A nanobody against a GNAT family N-acetyltransferase

The starting design was a 116-residue nanobody that set all three CDRs against a patch of strands and loops on its target, a GNAT family N-acetyltransferase from Erysipelothrix.

Target sequence: MIRYMEIPEIDQVMEIWLKCNLEVHSFVDAAFWNDNYDSVKEMMEHANIYVSVEDGVIEGFAGVMEGYYLAGIFVSNDSRNKGIGKELLDYIKTRYDELTLNVYDQNTRAQSFYKREGFVVVETHNDGPTEHTMVWPEVL

Starting nanobody: QVQLVESGGGLVQPRGSLRLSCAASGFAFRYYGMSWYRQAPGKEREMVSTITAGGSYINYSDSVKGRFTISRDNAKNTVYLHMNSLKPEDTAVYYCNAGFNSRFPWGQGTQVTVSS

In CDR1, Y31 lay against target V122 and V135, and Y32 hydrogen-bonded to target E123. CDR2 gathered several hydrogen bonds around target E98. In CDR3, F100 rested on target M65, E66 and Y69, while R103 paired with target D127 and E131.

Numbering is sequential along each chain and follows no antibody scheme. However plausible, the structures and binding effects here were all computed, not measured. Each variant was made from the best design so far, called the parent.

1. R103M replaced the CDR3 arginine that leaned on target H125 and formed salt bridges with D127 and E131. Its predicted effect was to weaken binding, and it was dropped. The variant could not be placed reliably, but losing a positive charge beside two carboxylates was the likely cost.

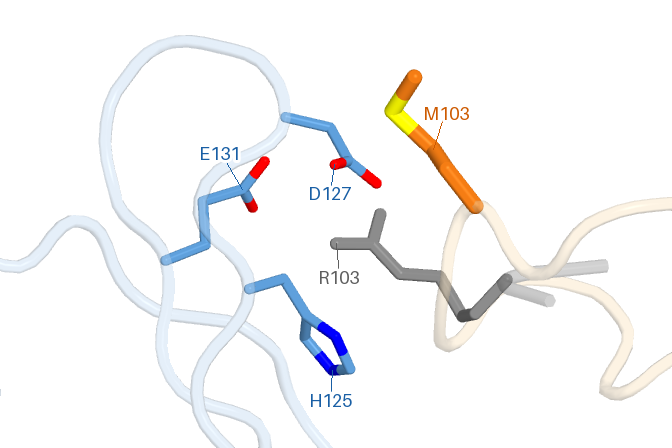
R103M beside target H125, D127 and E131, with the old side chain gray, the new one orange and target residues blue. Dashes in these pictures mark polar contacts in a single prediction; the discussion ignores those that don't recur across predictions.

2. Y57F removed the hydroxyl from a CDR2 ring lying against target E66 and G67. Predicted affinity roughly matched that of the parent, which was retained. Phenylalanine kept both contacts, suggesting that the ring did most of the work in this parent.

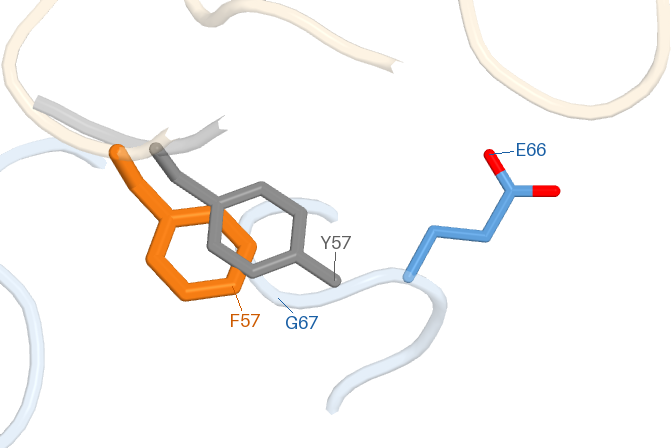
Y57F with target E66 and G67.

3. R30W changed a CDR1 arginine that only grazed target V139 and L140. With tryptophan swapped in, the nanobody ended up a far weaker binder in the model. No dependable pose emerged, and the arginine's slight contacts did not explain so large a loss.

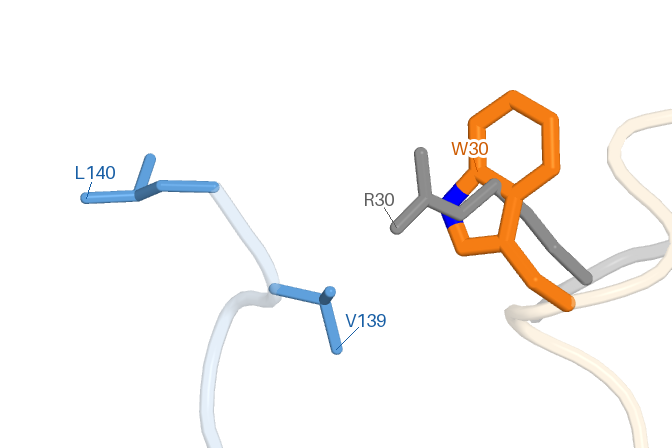
R30W near target V139 and L140.

4. N101Q lengthened a CDR3 side chain that had no consistent contact with the target. Incorporating it was predicted to boost affinity, and this variant became the parent. The glutamine just reached target M43 and E66. An extra methylene may have brought the amide within range, though such faint contacts were a thin explanation.

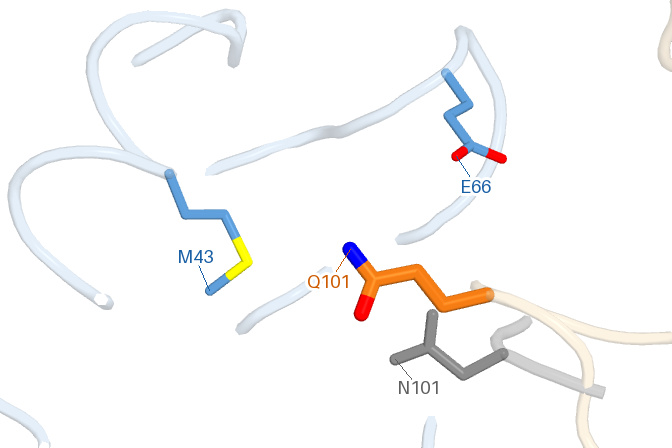
N101Q with target M43 and E66.

5. G55W put an indole on a CDR2 glycine that brushed target E98. The computed call was much weaker binding than the parent's. No convincing complex was found; perhaps the bulky ring disturbed the turn that held E98.

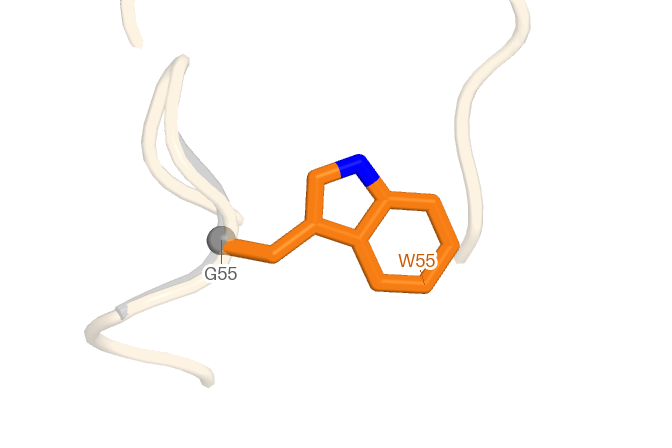
G55W, with no target residue close enough to be drawn.

6. T52I+G54Q altered two CDR2 residues that hydrogen-bonded to target E98: T52, which also pressed against target Y68 and E98, and G54, which used its backbone. This variant was expected to bind far more weakly than the parent, and its placement was uncertain. Isoleucine lacks threonine's hydroxyl, and glutamine may have strained the turn, but their effects could not be separated.

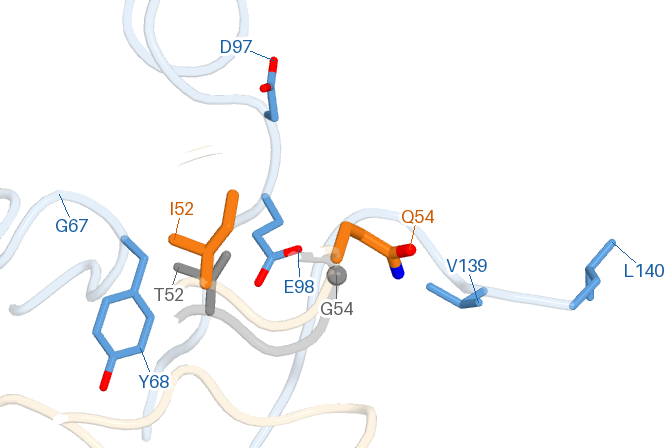
T52I+G54Q among target G67, Y68, D97, E98, V139 and L140.

7. Q101D+R103M changed the CDR3 glutamine lightly touching target M43 and E66, along with the arginine bonded to target H125, D127 and E131. What the pair did to modelled binding was weaken it greatly. There was no trustworthy pose, but adding a negative charge and removing a positive one probably suited this acidic surface poorly. R103M had already hurt alone, and the aspartate may have compounded that.

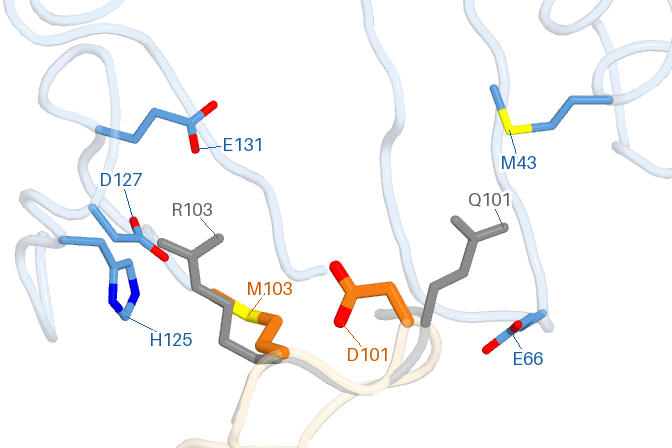
Q101D+R103M laid onto the parent's pose, with target M43, E66, H125, D127 and E131.

8. Y31P replaced the CDR1 tyrosine resting on target V122 and V135. Proline left the nanobody a much weaker predicted binder, with no well-defined pose. It probably uncovered the two valines, and may also have bent the loop.

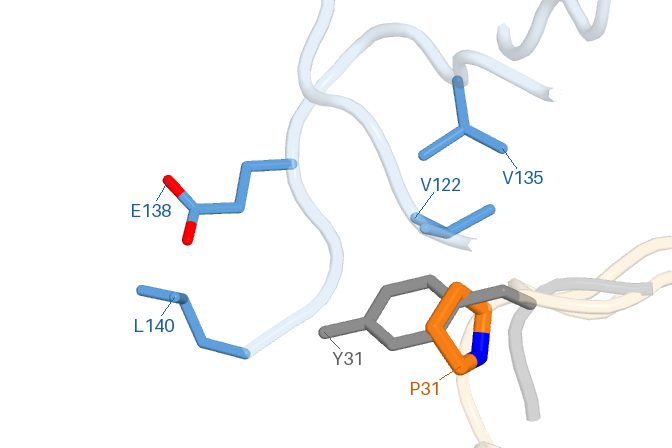
Y31P with target V122, V135, E138 and L140.

9. Y31F took only the hydroxyl from that same tyrosine over target V122 and V135. The mutation was computed to reduce affinity, so tyrosine stayed. The ring still met both valines, which pointed to a role for the hydroxyl. Y31 had hydrogen-bonded to the target V139 backbone in the starting design, but that bond was not evident in this parent, leaving the reason uncertain.

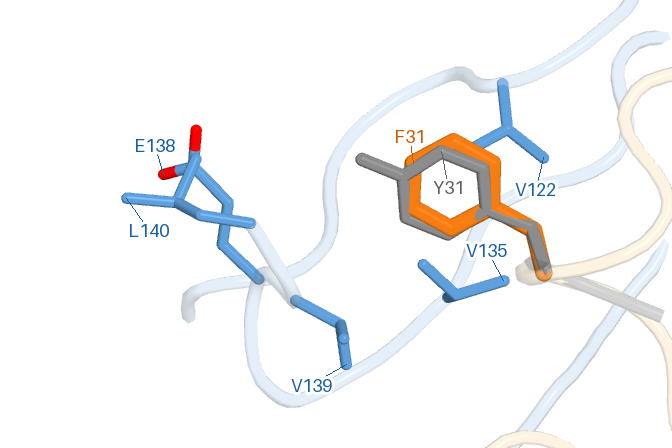
Y31F with target V122, V135, E138, V139 and L140.

10. Y31L+G99S exchanged the ring on target V122 and V135 for leucine, and added a side chain to a CDR3 glycine that skimmed target Y68. Binding was predicted to be greatly weakened relative to the parent, and the contacts could not be read reliably. Leucine may have covered the valines less well, though the serine could also have contributed.

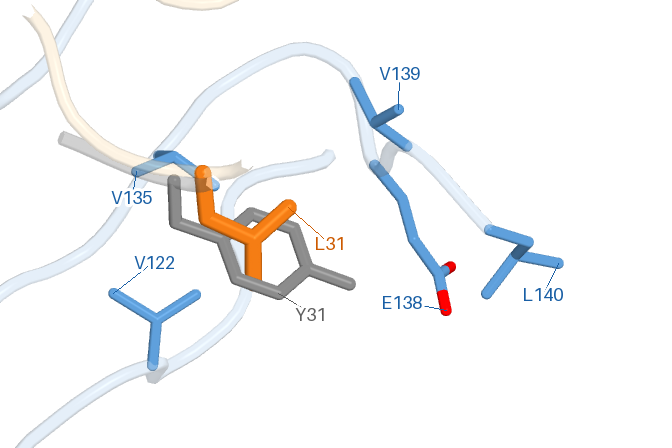
Y31L with target V122, V135, E138, V139 and L140.

11. Y32W enlarged a CDR1 residue that lay against target E123 and hydrogen-bonded to E123 and H125. The variant was expected to bind about as tightly as the parent and was not adopted. Tryptophan gave up those hydrogen bonds but spread over target V122, E123 and T133, while binder R103 moved a salt bridge from target E131 to E123. Gains and losses apparently cancelled.

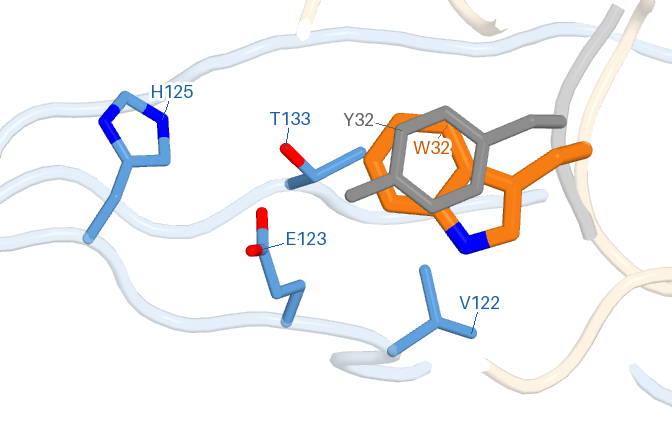
Y32W with target V122, E123, H125 and T133.

12. T52S+G55S placed two serines in CDR2, where T52 touched target Y68 and hydrogen-bonded to E98, and G55 only grazed E98. Their predicted effect was to strengthen binding, and both were carried forward. The serines kept the old contacts, while binder F100 lost a backbone hydrogen bond to target Y68, so contacts did not explain the gain. The loop may have sat more comfortably, but neither mutation was tested alone.

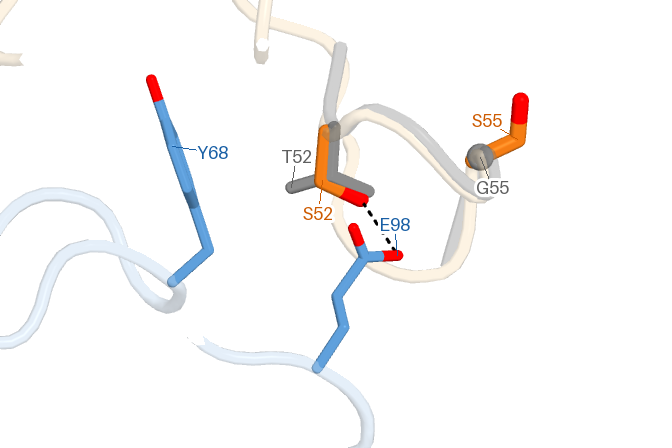
T52S+G55S with target Y68 and E98.

13. G33W+G54I replaced a CDR1 glycine in slight contact with target Y68 and the CDR2 glycine whose backbone bonded to target E98. Computed affinity fell far below the parent's. Without a credible pose, crowding or backbone strain at either site could only be inferred.

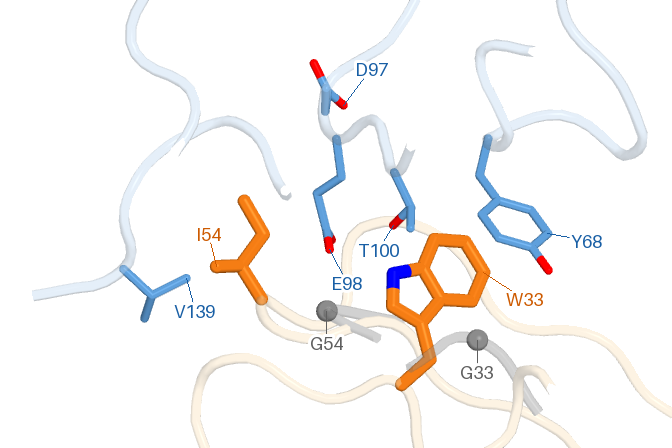
G33W+G54I with target Y68, D97, E98, T100 and V139.

14. G99P changed a CDR3 glycine that by now made no persistent target contact. With proline swapped in, the nanobody became a far stronger predicted binder and the new parent. Proline itself merely brushed target Y68, but binder Y32 gained packing and a hydrogen bond with target T133, and binder Y57 gained a hydrogen bond to target E66. Restricting the backbone probably organised CDR3 and helped the neighbouring loops settle.

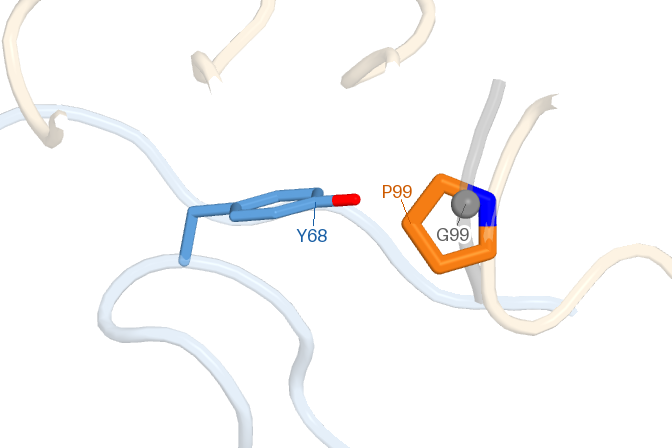
G99P beside target Y68.

15. G33M+A53H enlarged the CDR1 glycine grazing target Y68 and the CDR2 alanine whose backbone bonded to target E98. The prediction was for much weaker binding than the parent's. Methionine reached target G67 and Y69, while histidine hydrogen-bonded to target E98 and touched V135. However, binder Y57 lost its bond to target E66 and took up contact with Y68, which binder F100 lost. The added bulk seemed to displace better interactions, though neither mutation could be singled out.

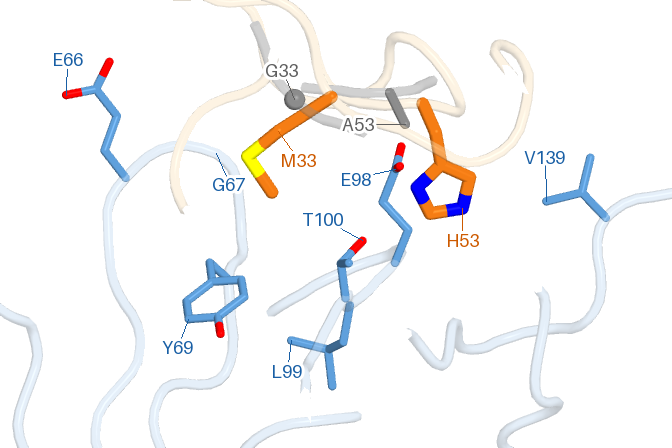
G33M+A53H with target E66, G67, Y69, E98, L99, T100 and V139.

16. A53G removed the methyl from that alanine, whose backbone bonded to target E98. The variant was expected to bind about as tightly as the parent, which was kept. Glycine preserved the bond, suggesting that the methyl mattered little.

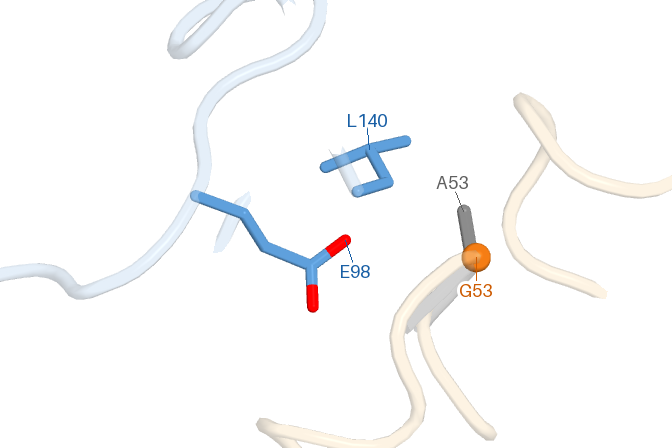
A53G with target E98 and L140.

The best design was variant 14, carrying T52S+G55S+G99P+N101Q. It was predicted to bind far better than the starting nanobody, with a confidently modelled interface.

Final nanobody: QVQLVESGGGLVQPRGSLRLSCAASGFAFRYYGMSWYRQAPGKEREMVSTISAGSSYINYSDSVKGRFTISRDNAKNTVYLHMNSLKPEDTAVYYCNAPFQSRFPWGQGTQVTVSS

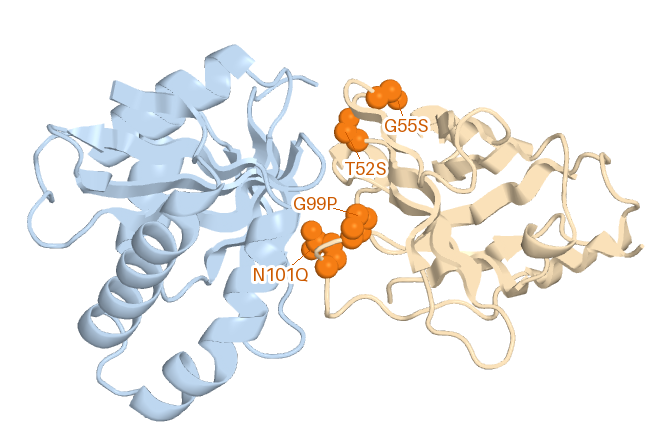
The final complex, with the target pale blue, the binder pale orange and the side chains of T52S+G55S+G99P+N101Q as orange spheres.

Against this target, the predictions favored hydrogen-bond donors and a positive charge facing the acidic residues, with aromatic rings over the strands. In CDR1, that meant tyrosine at 31 on target V122 and V135, and tyrosine or tryptophan at 32 beside target E123. In CDR2, they favored small residues from 52 to 56, with S52, A53, G54 and S56 all bonding to target E98, and a ring at 57 over target E66 and G67. In CDR3, they favored proline at 99, glutamine at 101, which finally bonded to target N102, and arginine at 103 by target D127 and E131. Binder F100, never varied, covered target M65, E66, Y68 and Y69. The predictions argued against removing the binder's charge at 103, replacing Y31, or placing tryptophan at 30 or 55. Bulk at 33 and 52 to 54 also fared badly, although that evidence came only from paired mutations.